# Minibinder mutations against cobalt-precorrin 5A acetaldehyde-lyase

The target is cobalt-precorrin 5A acetaldehyde-lyase from Desulfovibrionaceae.

Target sequence: MNSQKTAIYALTAKGADLARSIALDTGAVSYVLERYAEDRDISFTQFLPLIAETFSLYDSHIFIAASGIVVRAIAPHLKSKDIDPAVVVLDQKGQFAISLVSGHLGGANELTRMIAEMIGATAVITTATDCSGVPSIDMIAYDNELEIGDIGLIKHVNAALLDGEKVGVYDPESFLDIEGLSDYFYRVEDAVDLIELRCGVCVDWRVHDLPESVLKIYPQCLRLGVGCRRGVPAVEIRGLIVAVLADHGVAGQSIASMGTIDAKNDEEGMLEFAERMGLEINFFSADELDKIEGTTPSGLVMKHMGVGSVCEAAAMKQAGGQDLIIPKNKSARVTMALAKDFRVKDI

Starting minibinder: MGGYSKKDVKTMEKLYNQMLRIMEKFLAKNKGADYYPKIKEQLEELRDEYNPEAAIKVAEFLAKRMTDWRVKRKLLKKIKRLQEILAR

A model of the two together, with the target as the first chain:
Amino acid sequence: MNSQKTAIYALTAKGADLARSIALDTGAVSYVLERYAEDRDISFTQFLPLIAETFSLYDSHIFIAASGIVVRAIAPHLKSKDIDPAVVVLDQKGQFAISLVSGHLGGANELTRMIAEMIGATAVITTATDCSGVPSIDMIAYDNELEIGDIGLIKHVNAALLDGEKVGVYDPESFLDIEGLSDYFYRVEDAVDLIELRCGVCVDWRVHDLPESVLKIYPQCLRLGVGCRRGVPAVEIRGLIVAVLADHGVAGQSIASMGTIDAKNDEEGMLEFAERMGLEINFFSADELDKIEGTTPSGLVMKHMGVGSVCEAAAMKQAGGQDLIIPKNKSARVTMALAKDFRVKDI
Amino acid sequence: MGGYSKKDVKTMEKLYNQMLRIMEKFLAKNKGADYYPKIKEQLEELRDEYNPEAAIKVAEFLAKRMTDWRVKRKLLKKIKRLQEILAR
């Protein structure tokens, strides 16, 4: 199966050599003008029709071509900053790597730096945060396996930093790595300390009563286990889960995956729920779940050990431990449990 | 771990667990790969017992197979940072 993450394009013989070299190191799919194409390249005859077909198929595009040609080729396909793919432009000699489109949110600035280092090129990046050396909260969150709630608030945090202001961070479990960034961020001791700030950042899987102006960042540290009778619709599954999360003050955005017994792998309601929530769904055999149920996994002891249902076992199996922050809850036809990811300790 | 500061130990713990999660997510998307059964077992062992040298080796193996450059770069940065702390 071919991962269609990055495309690289070449229009000259020298460009084709460079494209193939980069493709080997990055896994990019090389598109090369027919007269210069080799065995592993995808050949093409007309550049503009090719881009019309490929622009939406890849997350990133590297063009070895004059920047003006690239601008004309991609312009009809650009929609918005938050959905356009990353675009990087190289000259055929590999002297410059230019971050052209989606530099910050789409990752073109990072890709440009990586390519420039790889081939010995000068990275050309003009976004304000990169030019001023101001840290990027969205990249810090990404680097720390965190999900940003409202991406529209990123610009307010970045603007405050560009104005020379420090941004307050509530992060009680230290999910966000801001070490060495004390010129830009400071930690607050309580979530309520964020209320009066121009820009505050809250990093927690728990819900806090905070203004909408506070940037919420969600650690991906919770694993959902679900059990249901056959034929249960997604709306009924969602109903139980939303109600239980609200009752326990838990942010659903911190749920990283869901799991259940493999006998239910054809339940349309579960599949639809997982898809709508953007959750990876895992199916476990009865044997796998029985090993969790009633036994201590791998030398660990959990406070709430006991004979659980499918939902508790599936939550704990995904988490790699027995930290049930929400034990089994049920409605007429649905059960759910929530486990927090085990972290290796005592190192 | 007796030679490391409390701050370094906390950082190593964070990096180790972040690396495990990146690797587990990648492996879940590659269940058909010939290396899947072996790597799955190795990741389970790494959850059971802290072993940074083994974790780095598995991470390097998987990084070579990643086609998403952002995920690959992120994992390689964590490997480098963990190696730097271990060398202290």

Every structure here is modeled, and every verdict on binding is a prediction from scoring the modeled interface, with nothing measured.

## E13→M

Binder E13, in helix 1, rests against target V344 and K345. Replacing it with methionine leaves predicted stability about the same, so the starting design stays. M13 lies against target I347 instead, and binder R21 loses its salt bridge to target D341. The new nonpolar contact may roughly offset what is lost.

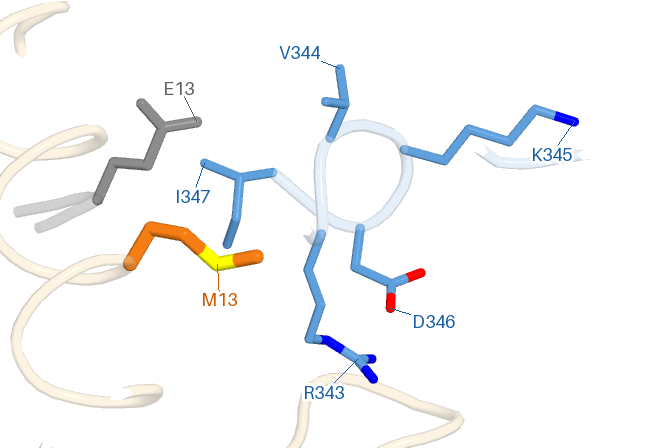
E13→M near target R343 through I347, with the old side chain gray, the new one orange and target residues blue. In every panel, a dashed line is a polar contact in that particular model; the text counts only contacts that most of the models share.

## K31→Y

Binder K31 sits in a loop and has no lasting contact with the target. Tyrosine here is predicted to destabilize the complex greatly and is dropped. The mutant cannot be placed reliably on the target, and the contacts do not explain why.

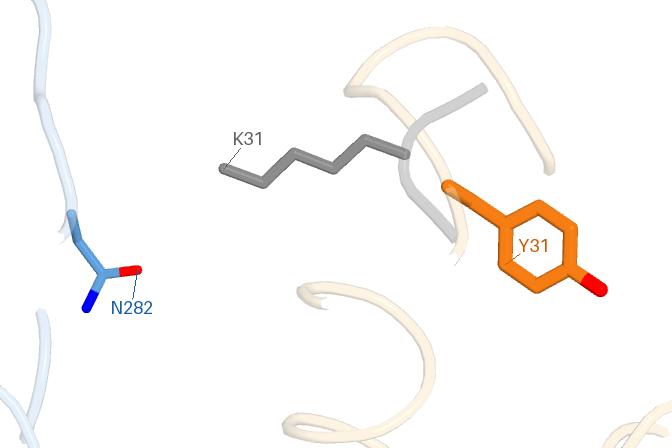
K31→Y beside target N282.

## Y50→F

Binder Y50, a loop residue, leans on target V344 and I347. Phenylalanine keeps the ring and removes the hydroxyl. The mutation is predicted to stabilize the complex, making this the best design so far. F50 nestles against target F342 and V344. That nonpolar patch plausibly suits a plain aromatic ring, though this need not mean that the hydroxyl is harmful in itself.

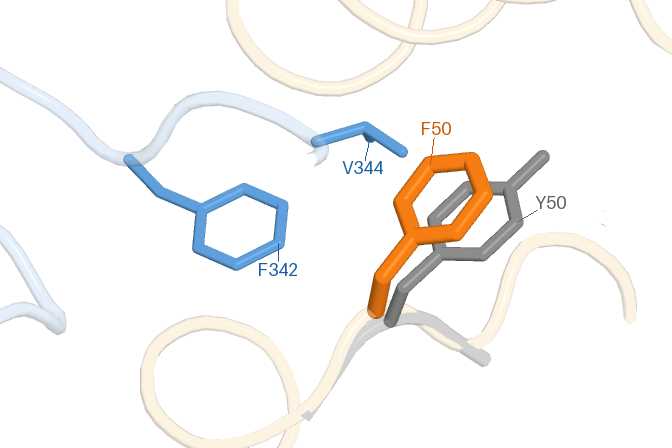
Y50→F with target F342 and V344, the old binder overlaid on the new pose.

## D68→Y

Binder D68 lies in a loop, touching target Q4. With tyrosine there, the mutant is inferior by the score to the best design so far, and aspartate stays. Y68 still touches Q4, so the ring may add awkward bulk without finding a new partner.

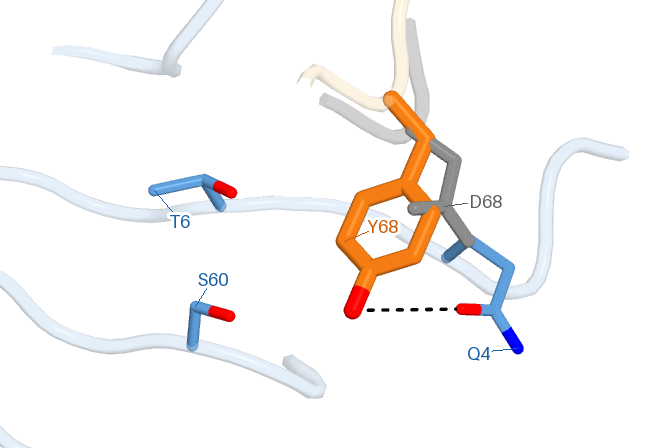
D68→Y among target Q4, T6 and S60.

## E24→M

In helix 1, binder E24 forms a salt bridge with target R223. Methionine offers similar reach without the charge. By the score, this mutant is far inferior and is set aside. M24 finds no consistent partner, which suggests that the position depends on pairing a carboxylate with the arginine.

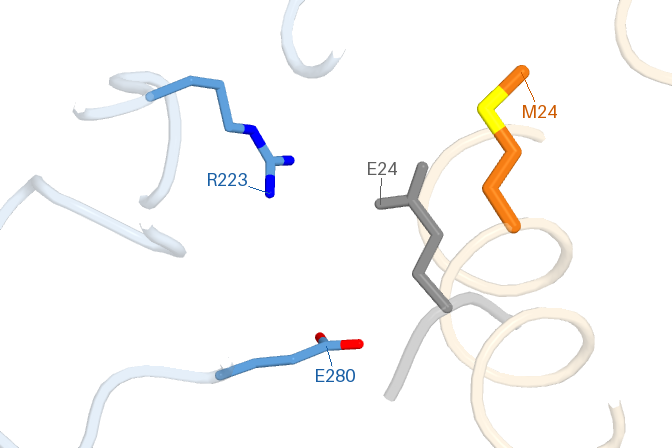
E24→M with target R223 and E280.

## R70→L

Binder R70, in helix 4, makes a salt bridge to target E110 and lies against target Y142. A change to leucine is predicted to destabilize the complex severely, so arginine remains. No dependable binding arrangement emerges. Leucine is shorter and uncharged, and losing the link to E110 is a likely cause.

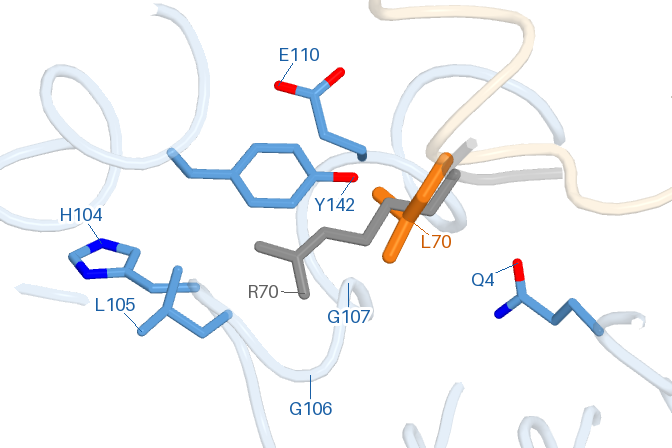
R70→L near target L105, G107, E110 and Y142.

## R21→Q

In the best design so far, binder R21 of helix 1 rests on target Q220. Glutamine at this position is about level by the score and is not adopted. Q21 hydrogen-bonds to the backbone of Q220. One contact seems to substitute for another, implying that the positive charge is dispensable.

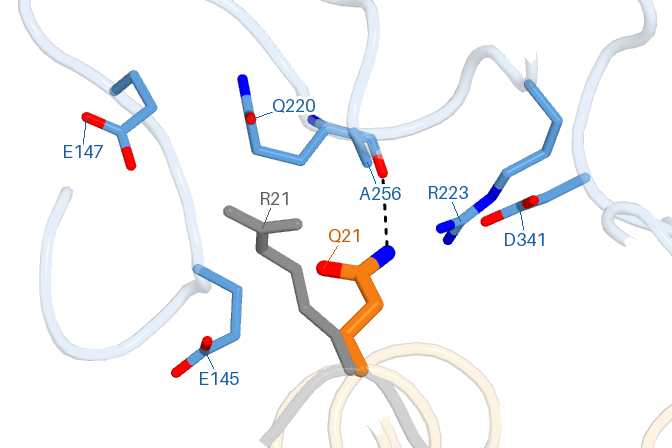
R21→Q among target E145, Q220, R223 and D341.

## E13→K

Binder E13 now lies along target R343 and V344 and hydrogen-bonds to the V344 backbone. Lysine reverses its charge. The mutation is predicted to destabilize the complex and is not kept. K13 only grazes V344. Since neutral methionine is tolerated in the starting design, the trouble may be a positive charge near R343, more than the absence of glutamate.

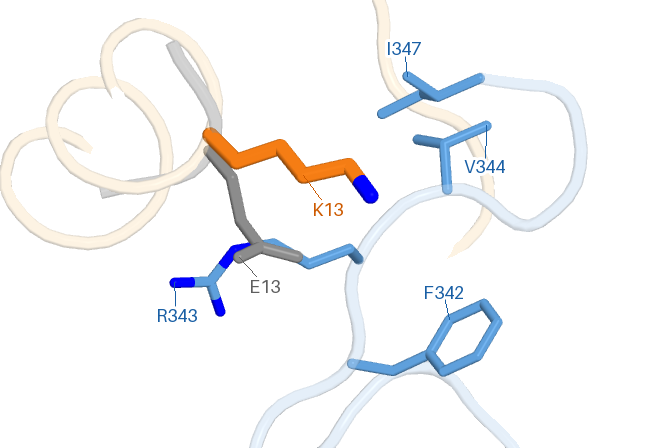
E13→K with target F342, R343, V344 and I347.

## W69→K

The large ring of binder W69, in helix 4, covers target E110, L111 and M114. Exchanging it for lysine gives a mutant that is far inferior by the score, and tryptophan is retained. The mutant's position on the target is uncertain. A thin, charged chain probably cannot replace a broad ring over nonpolar L111 and M114, even with acidic E110 nearby.

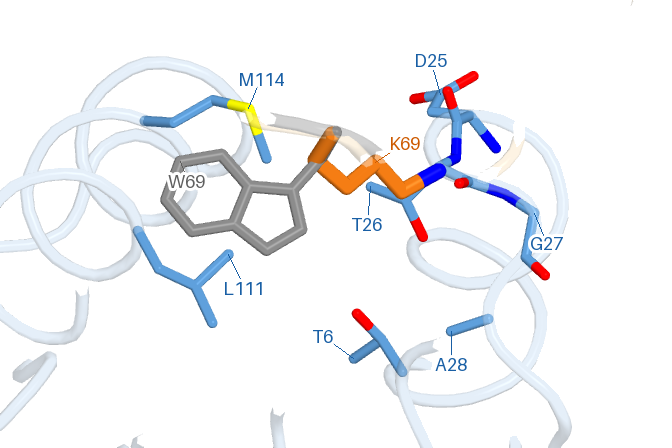
W69→K near target L111 and M114, the mutant overlaid on the earlier design's pose.

## R70→V

Valine, small and branched, replaces binder R70, the partner of target E110 and Y142. A large destabilization of the complex is predicted, so R70 stays again. As with leucine, the model settles on no trustworthy pose. Both results suggest that a shorter nonpolar side chain cannot stand in for arginine's reach and charge.

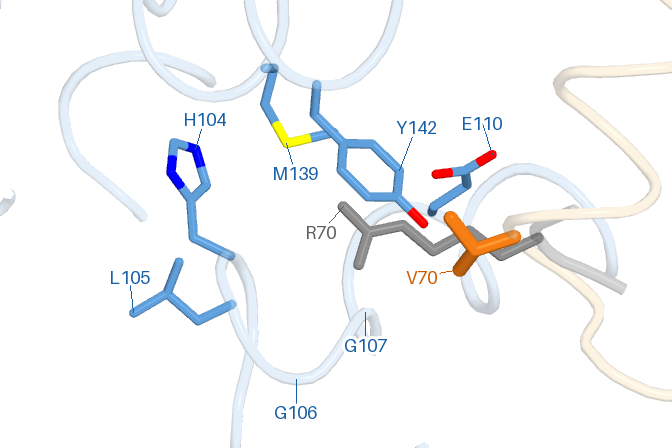
R70→V near target L105, E110, M139 and Y142.

## D68→N

Binder D68, the loop residue against target Q4, becomes asparagine, which is similar in shape but neutral. Predicted stability is essentially unchanged, and aspartate is kept. N68 just brushes target D59. Taken with the tyrosine mutant, this suggests that size matters more than charge here.

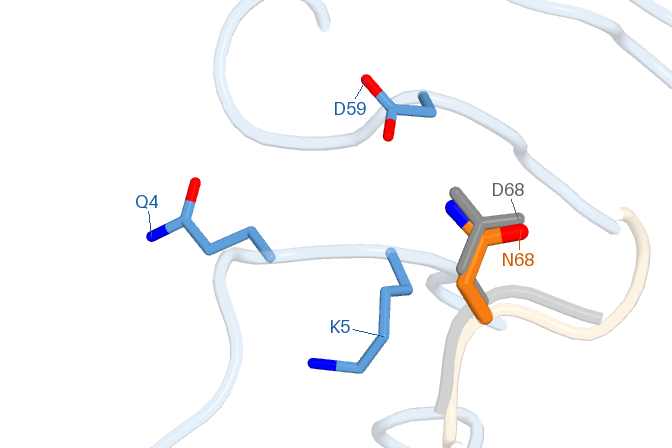
D68→N beside target Q4, K5 and D59.

## K25→M

From helix 1, binder K25 forms a salt bridge with target E145 and touches target E280. Methionine in its place is predicted to destabilize the complex sharply and is rejected. M25 holds no regular contact.

Elsewhere, binder R47 gains a hydrogen bond to the backbone of target A319 and a contact with target G320, while binder R70 gains a backbone hydrogen bond with target Y142. These additions apparently cannot make up for the missing charge pair.

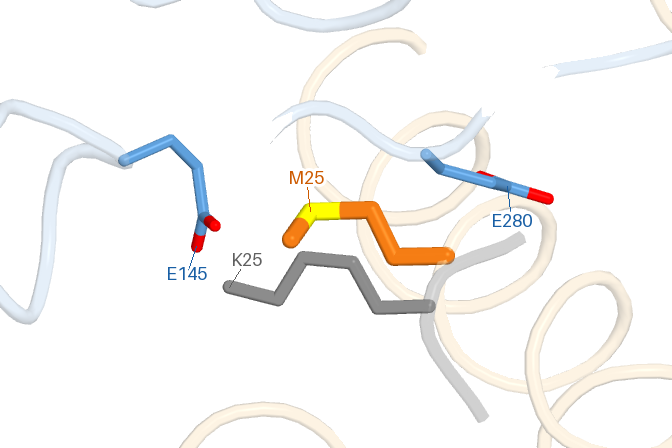
K25→M with target E145 and E280.

## D48→A

Binder D48, in helix 2, forms a salt bridge with target K317. Alanine cuts the side chain back to a methyl group. This mutant is superior by the score and becomes the best design so far, carrying D48→A/Y50→F. A48 lightly touches target G320.

The contacts alone do not explain the gain. Perhaps a small neutral residue fits more easily against that target loop. A salt bridge does not always repay the cost of stripping water from its charges.

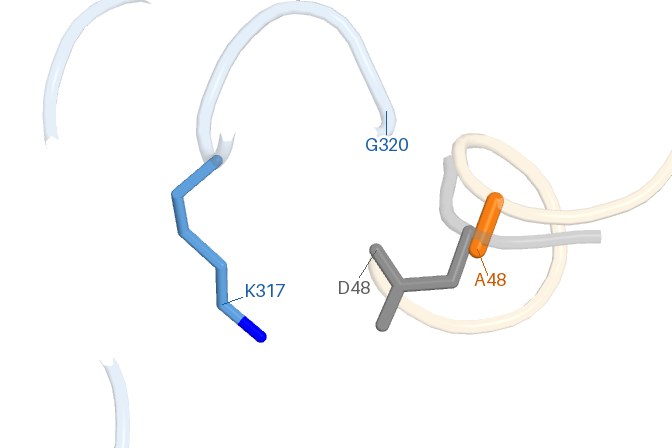
D48→A beside target K317 and G320.

## K78→N

Binder K78 reaches from helix 4 to hydrogen-bond with the backbone of target D143. The asparagine mutant is much inferior by the score, so lysine remains. N78 makes no persistent contact, and binder R70 loses its salt bridge to target E110. Asparagine is probably too short to span the gap, and losing this tether may loosen the helix's other contacts.

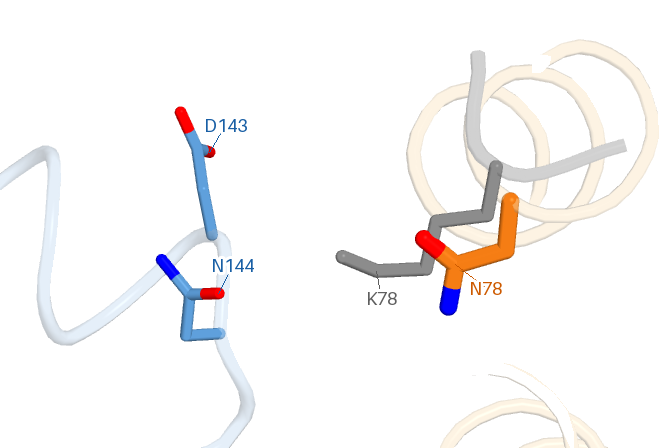
K78→N with target D143 and N144.

## E44→Y

In helix 2, binder E44 sits close to target E288, another negative charge. Substituting tyrosine is predicted to stabilize the complex, and the mutation joins the best design so far. Y44 hydrogen-bonds to target N282 and fits against target F284 and K317. The benefit likely combines relief of repulsion with a ring and hydroxyl that both suit this surface.

Other contacts shift too. Binder R70 now lies against target E110, binder E41 comes near the like-charged E288, and binder N17 and Q18 lose hydrogen bonds to the backbones of target F342 and N144, respectively.

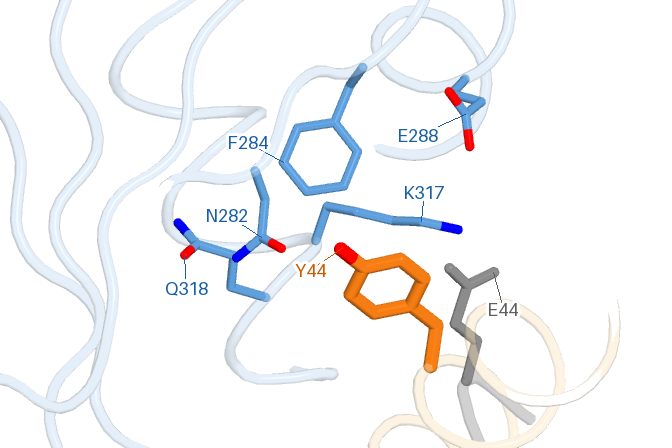
E44→Y among target N282, F284, E288 and K317.

## F50→Y

Binder F50 contacts target F342 and V344, and tyrosine restores its original hydroxyl. By the score the two designs are about equal, so phenylalanine stays. Y50 touches only V344. The earlier advantage of phenylalanine does not reappear with Y44 and A48 present, so it may depend on the rest of the interface.

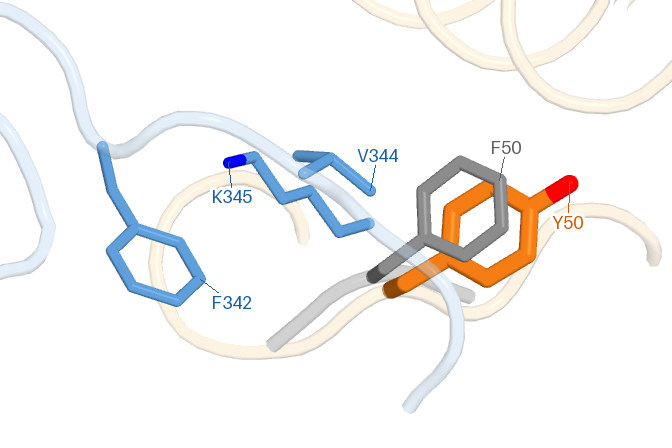
F50→Y near target F342, V344 and K345.

## E44→Y/D48→A/Y50→F

The best design overall carries these three mutations and is far superior to the starting design by the score. Its interface is modeled with confidence.

Final sequence: MGGYSKKDVKTMEKLYNQMLRIMEKFLAKNKGADYYPKIKEQLYELRAEFNPEAAIKVAEFLAKRMTDWRVKRKLLKKIKRLQEILAR

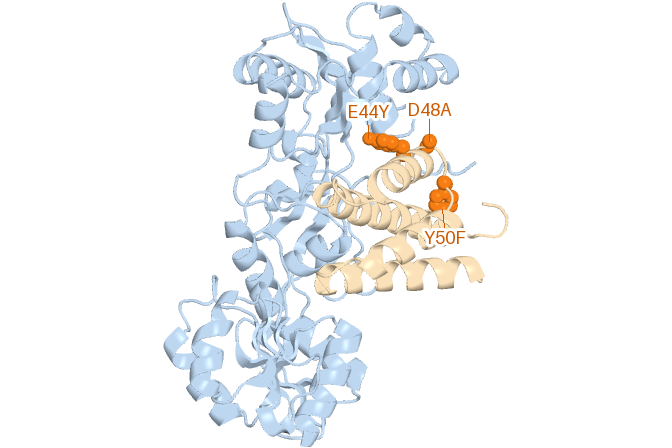
The whole final complex, with the target pale blue, the binder pale orange and the side chains of E44→Y/D48→A/Y50→F as orange spheres.

## What this target wants from a binder

On binder helix 4, the predictions favor a broad aromatic at 69 over target L111 and M114, arginine at 70 paired with target E110, and lysine at 78 reaching the backbone of target D143. On helix 1, they favor complementary charges, with binder E24 facing target R223 and binder K25 facing target E145. Every replacement tried at these five positions carries a large predicted cost.

On binder helix 2, the predictions prefer neutral residues to the two acids tested: tyrosine at 44 against target N282, F284 and K317, and alanine at 48 beside target G320. An aromatic ring at binder position 50 suits target V344, with phenylalanine at least as good as tyrosine. Binder positions 13, 21 and 68 tolerate the neutral residues methionine, glutamine and asparagine, respectively.

The predictions argue against a positive charge at binder position 13, a bulky ring at 68, and tyrosine at 31, even though the lysine it replaces has no steady partner on the target.